A helical minibinder against signal peptidase I

The binder covers a surface of signal peptidase I, from an Armatimonadota bacterium, made of short helices, strands and loops, where exposed leucines and prolines lie among many arginines. The starting design is a 71-residue minibinder that meets it with two helices. All structures and binding outcomes described here come from computation, not measurement.

Target sequence: MRWRRWLYFAGAVLAVRALNPASIAVVEGHSMEPTLRNGQLFVVDRLRYRLAPVSRGDVIAFRHGHDIYVKRVVALGGETVWLLVRPATQSVELIEPPLVRPLRRATARHPSLGYLERQVVPQGHVFVVGDHRRVSYDSRDFGPVPLAAVSGRAYW

Starting binder sequence: SDEAEKLIKLLRELMRRLEEDSLELIERKRRKSKSVGFDSVNVRVARIKEEFEKIFKEMVEDLREMFEEEQ

Here is the predicted structure of the unmutated complex.
């Protein structure tokens, strides 16, 4: 009898730990500066997206390869992003929609700037970019992130 | 207008980022070359800055033309 009660309590403890509704994490790197600084603590809320969908502007934690990344959602599934691809400097810039037309003219006049690329974010995906655009490894490099890979919303 | 001013501000920030990328490339190449003269680097930096100034002014004019076409 007493042994079975201990198994019940151990099982309940493991079940509560398995729910893991939030966790504390430490920022490693500079990709979200100045919003999140290297060494800063933040909270990952794993329940948030069970209650409401991902919104543009959210800072999310997600799995990519063997690592966990923290980036900002800049476009949702079904939305279009415009990218200036610059082979000369090996860089890609996310372009605000009102600047697309003048930038198209500018790249025609000045091919050394690079070229514009249009991408439609697939349904069930988000496009993420670090707040420190120059140093961030994000959707400009590896493409949209599937929602299934999202661990939760970041708070700090 | 307020919208045009906001857009010019966005454009200025974009041009600054693109210029910085080009200047960083020059600095990276300088580090790899032991024989690059100081005067040669300064001329290339000045040329890059002049090029982006020209592009920025052209794009500002393009934006103004686009606003006028919407009337």

Each trial mutates the incumbent, the best design so far, and is compared with it. In the trials, mutations and residues numbered up to 71 are the binder's; higher numbers are the target's.

1. R17K+D21W+M59W+D62W brings a large predicted loss. The variant has no reliable binding pose. In the starting design, R17 pairs with E93, D21 with R86, and D62 with R105 and R109, while M59 lies against P102, L103 and A106. The tryptophans remove two acids and add considerable bulk, either of which could disrupt the fit.

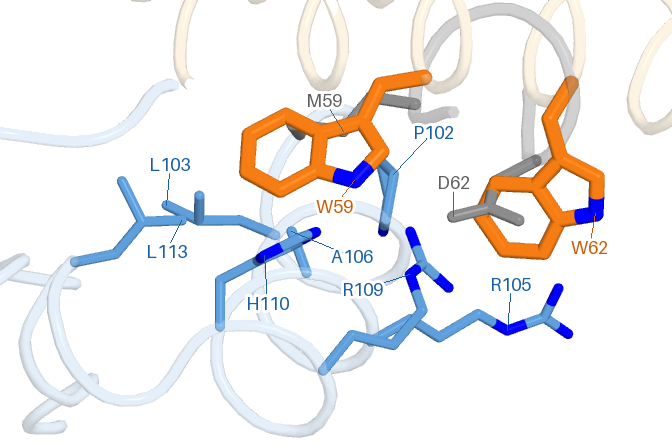
D62W and M59W overlaid on the incumbent's pose near target P102, R105 and R109, with old side chains gray, new ones orange and target residues blue. Throughout, dashed lines are the polar contacts of just the one model drawn; the text counts only contacts that most of the models share.

2. L7R+L10Q+F52M+E58Y ranks far lower. R7 still rests on P98, and position 10 remains peripheral. On the second helix, M52 only grazes L113, which F52 packed against, and Y58 trades a salt bridge with R109 for a hydrogen bond. Weaker packing and the lost charge pair may both contribute.

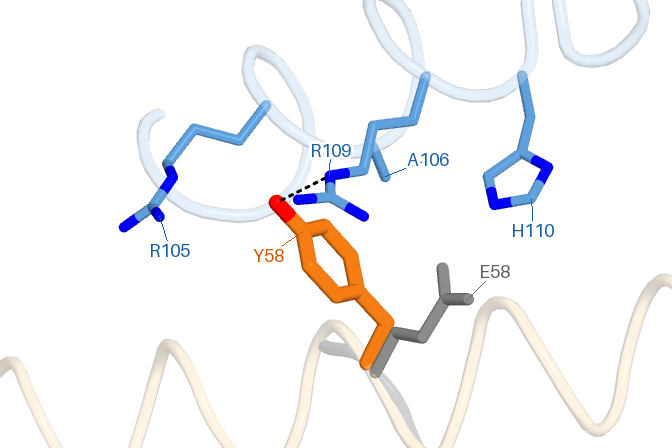
E58Y beside target R105, A106, R109 and H110.

3. With L18I+F52Y+E65T+M66L, predicted affinity is lower. I18 reaches L113 but gives up E93 and the backbone hydrogen bond to R86. T65 loses the salt bridge to R105, L66 loses P102, and D21 no longer pairs with R86. A new hydrogen bond from Y52 to R86 apparently does not compensate.

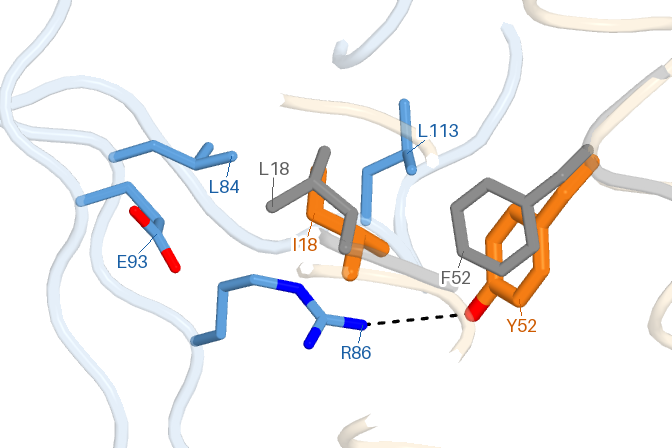
L18I and F52Y among target L84, R86, E93 and L113.

4. L11Y+D62W+L63V+M66Q is expected to reduce affinity sharply. No dependable pose emerges. In the incumbent, L11 brushes L99, and residues 62, 63 and 66 all touch P102. D62W again removes an acid from between two arginines, a plausible cause that cannot be separated from the other changes.

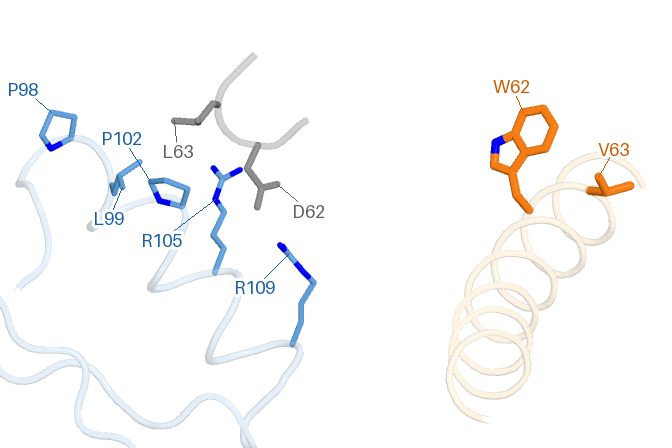
L63V and D62W overlaid on the incumbent's pose near target P102, R105 and R109.

5. L7Y+L14I+I55W+M59R ranks much worse. Its placement is uncertain, and all four mutations alter nonpolar contacts: L7 with P98, L14 with I95, I55 with H110 and L113, and M59 around P102. Larger side chains may not fit, and R59 brings positive charge toward an already basic helix.

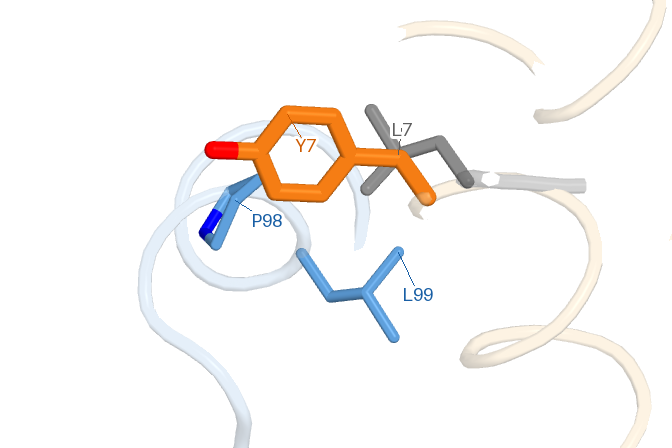
L7Y overlaid on the incumbent's pose beside target P98 and L99.

6. K6R+S22D+M59A+M66Q gives a predicted gain and becomes the incumbent. R6 forms a salt bridge with E96 where lysine had no steady partner. D22 pairs with R86, while D21 loses its bonds to R86 and S91. Q66 keeps the contact with R101 and adds a hydrogen bond to the backbone of P98. A59 surrenders most of the methionine's packing, but L14 now reaches E93 and L103. The new polar pairings plausibly help, though none is tested alone.

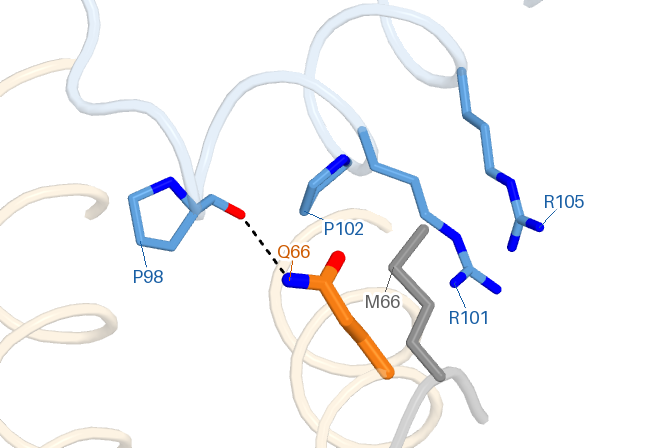
M66Q beside target P98, R101, P102 and R105.

7. Predicted affinity is far lower for L14R+E20D+E51I+K54Y. The complex cannot be modelled with confidence. L14R puts a charge where leucine packed against E93, I95 and L103, probably a poor setting for it. The other mutations affect the E20 salt bridge to R134, the E51 hydrogen bond to S112 and the K54 contact with H110.

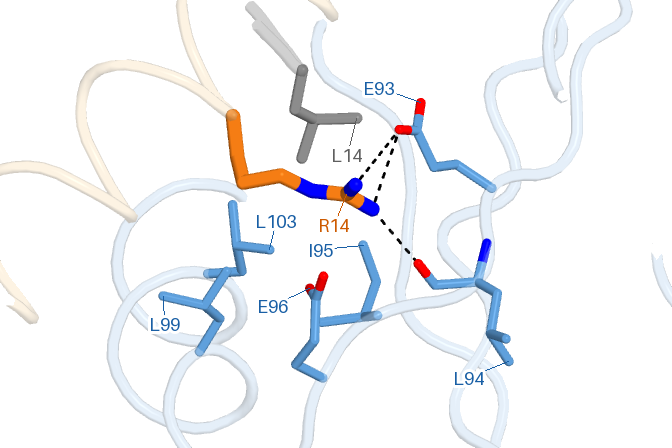
L14R among target E93, I95, L99 and L103.

8. L14D+R17Y+E58Y+A59V produces a large predicted loss. Again there is no trustworthy pose. Aspartate at 14 would face nonpolar residues and the like-charged E93, while R17Y removes a salt bridge to that glutamate. E58 was hydrogen-bonded to H110, and A59 only skimmed P102.

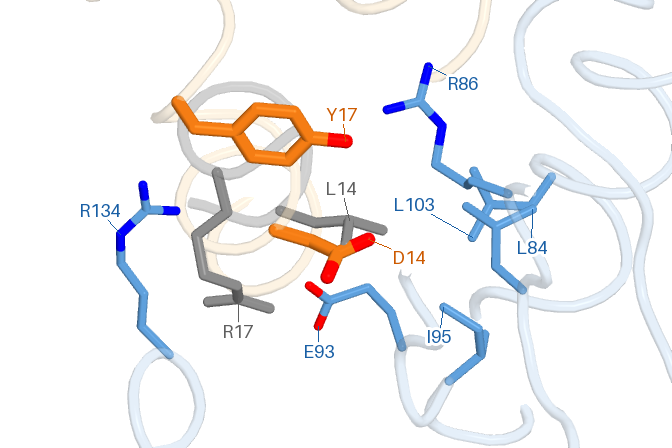
L14D and R17Y overlaid on the incumbent's pose near target E93, I95 and L103.

9. D21Q+D39E+I48T+E61A ranks about the same, so the incumbent stays. Positions 39, 48 and 61 have no lasting target contact before or after. Q21 removes a negative charge near E93 and hydrogen-bonds to R86, T89, S91 and E93, but the salt bridges from D21 and E24 to R134 disappear. These effects may cancel.

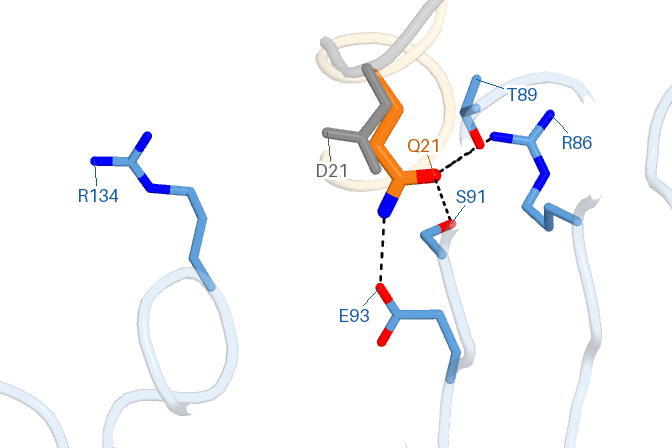
D21Q among target R86, T89, S91, E93 and R134.

10. M15D+E20Q+D21Q+I55V ranks far worse. It lacks a credible pose. D21Q was tolerated in trial 9, which points toward the other mutations or the combination. Two acids that paired with R134 are neutralized together, V55 offers H110 and L113 less surface, and D15 puts a charge where methionine lightly touched L103.

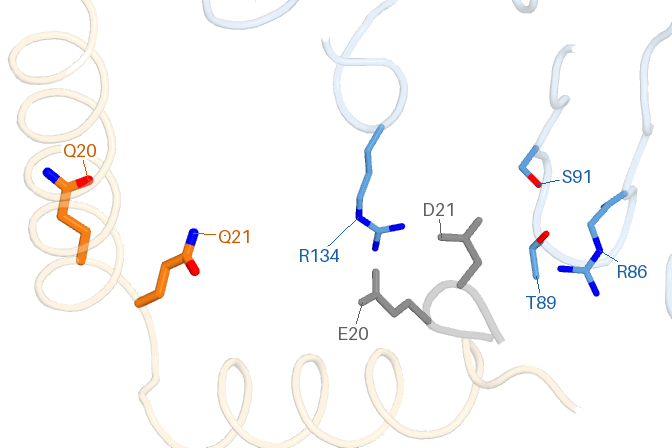
D21Q and E20Q overlaid on the incumbent's pose near target R86, T89, S91 and R134.

11. E51L+E65D+Q66N+E69V is expected to reduce affinity. L51 exchanges a hydrogen bond to S112 for packing on H110. N66 bonds to R101 instead of the P98 backbone. The shorter D65 no longer holds R105, and V69 cannot pair with R101. Losing both salt bridges is a likely cost, and the D65 result suggests that reach matters as well as charge.

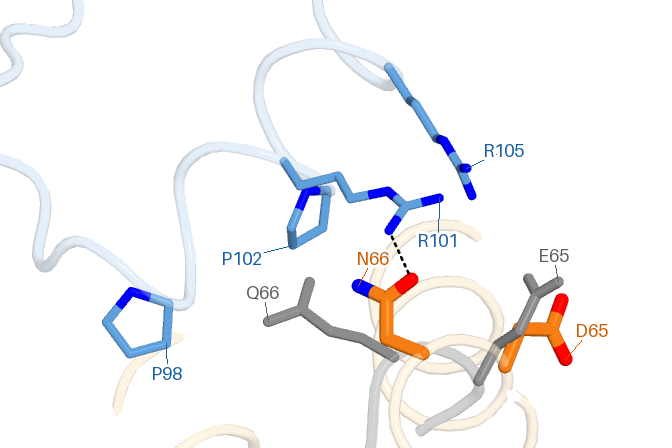
Q66N and E65D beside target P98, R101 and R105.

12. L10S+L18A+D21K+E51L ranks higher and is carried forward. S10 hydrogen-bonds to E96, which leucine merely touched. A18 loses contact with E93 but keeps its backbone bond to R86. K21 still lies on T89 and removes the like-charge clash with E93, although R134 loses its salt bridges to positions 21 and 24. L11 now packs against L99 and L103, perhaps reflecting a closer fit of the first helix. L51 again rests on H110; since it also appears in trial 11, it does not ensure a gain.

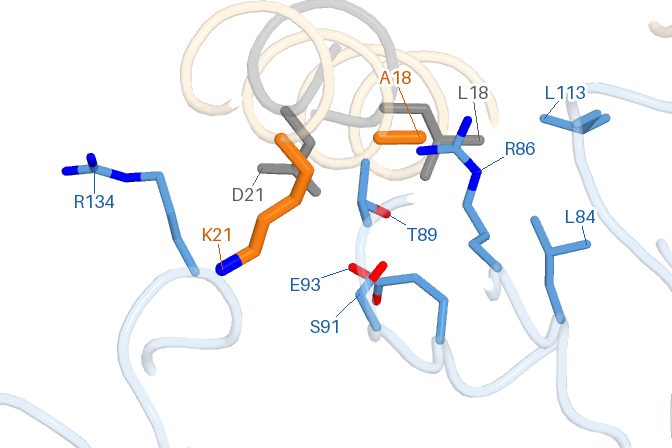
D21K and L18A among target L84, R86, T89 and E93.

13. For L7I+A18Y+A59R+E65V, predicted affinity is much lower. The binder finds no well-defined position. Two alanines at the interface become bulky residues, which may crowd R86 and P102. V65 cannot keep the salt bridge to R105, and I7 changes the shape that fitted P98 and L99.

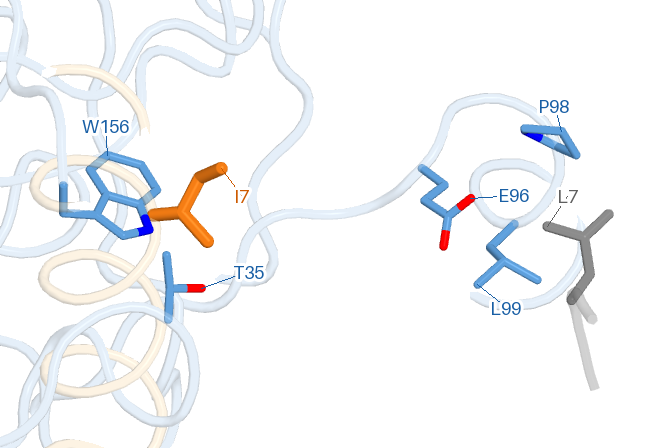
L7I overlaid on the incumbent's pose near target E96, P98 and L99.

14. L11K+E20R+D62I+Q66R leads to a large predicted loss. With no reliable pose, only the former contacts offer clues. K11 brings charge to the site on L99 and L103, R20 and R66 replace residues that touched R134 and R101, and I62 cannot pair with R105 or R109. Repulsion from this basic surface is a reasonable explanation.

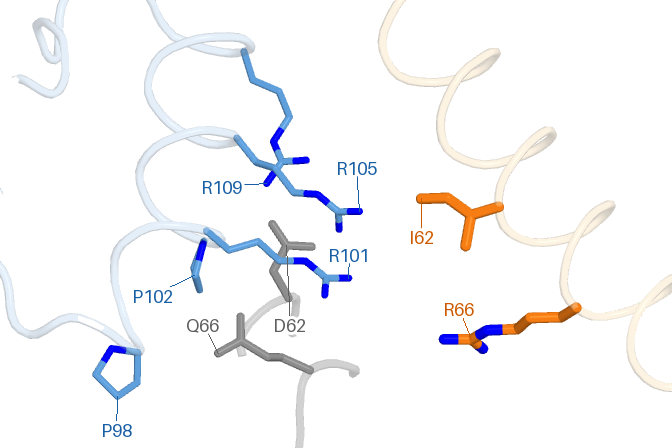
D62I and Q66R overlaid on the incumbent's pose near target R101, R105 and R109.

15. R6M+A18L+L25Q+D62Q ranks lower. M6 loses the salt bridge to E96, and Q62 replaces two salt bridges with a hydrogen bond to R105. L7 and L11 let go of L99 and L103, respectively. L18 regains L84 and E93, and Q25 bonds to the backbone of A88, but these additions seem not to offset the losses.

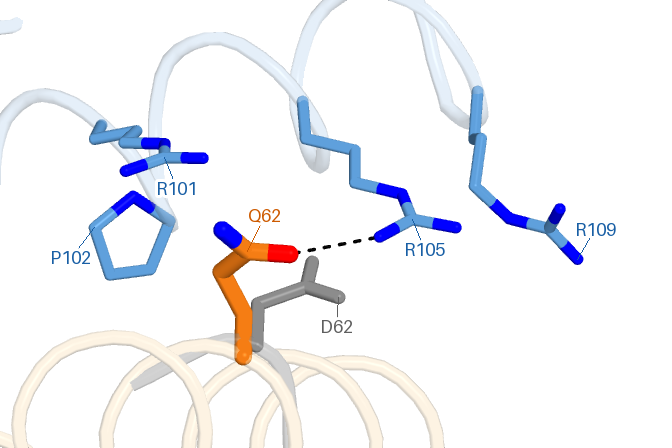
D62Q beside target P102, R105 and R109.

16. R6G+L14N+M15L+A18K is expected to reduce affinity greatly. No convincing pose results. G6 cannot pair with E96 and may loosen the helix, N14 puts a polar group where leucine met I95, and K18 places positive charge beside R86. M15 had only glancing contacts with L103 and L113.

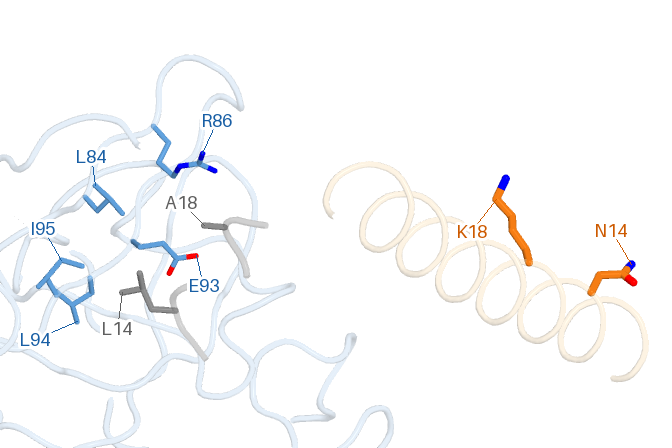
L14N and A18K overlaid on the incumbent's pose near target R86, E93 and I95.

The best design is that of trial 12, which carries K6R+L10S+L18A+D21K+S22D+E51L+M59A+M66Q. It ranks better than the start, and its interface is predicted with confidence.

Final binder sequence: SDEAERLIKSLRELMRRAEEKDLELIERKRRKSKSVGFDSVNVRVARIKELFEKIFKEAVEDLREQFEEEQ

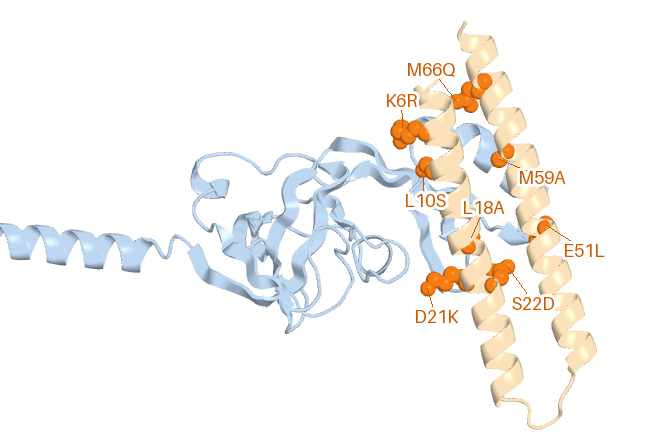
The final complex, with the target pale blue, the binder pale orange and the mutated side chains as orange spheres.

The predictions favor a nonpolar center bordered by complementary charges, although mutations were always tested in groups, so individual preferences are inferred. Binder leucines 7, 11, 14 and 63 cover target I95, P98, L99, P102 and L103, while binder L51, F52 and I55 cover target H110 and L113. Binder acids at 22, 58, 62, 65 and 69 meet target R86, R109, R105 and R101. The target's E96 is matched by binder R6 and S10, its E93 by binder R17, and its P98 backbone by binder Q66. Small side chains suit binder positions 18 and 59, and lysine is accommodated at 21.

The predictions argue against charged or polar residues in the nonpolar center, bulky aromatic or basic residues at 18 and 59, and removing or shortening the acids that face the target's arginine-rich helix. Every variant that replaces binder L14, D62 or E65 ranks worse.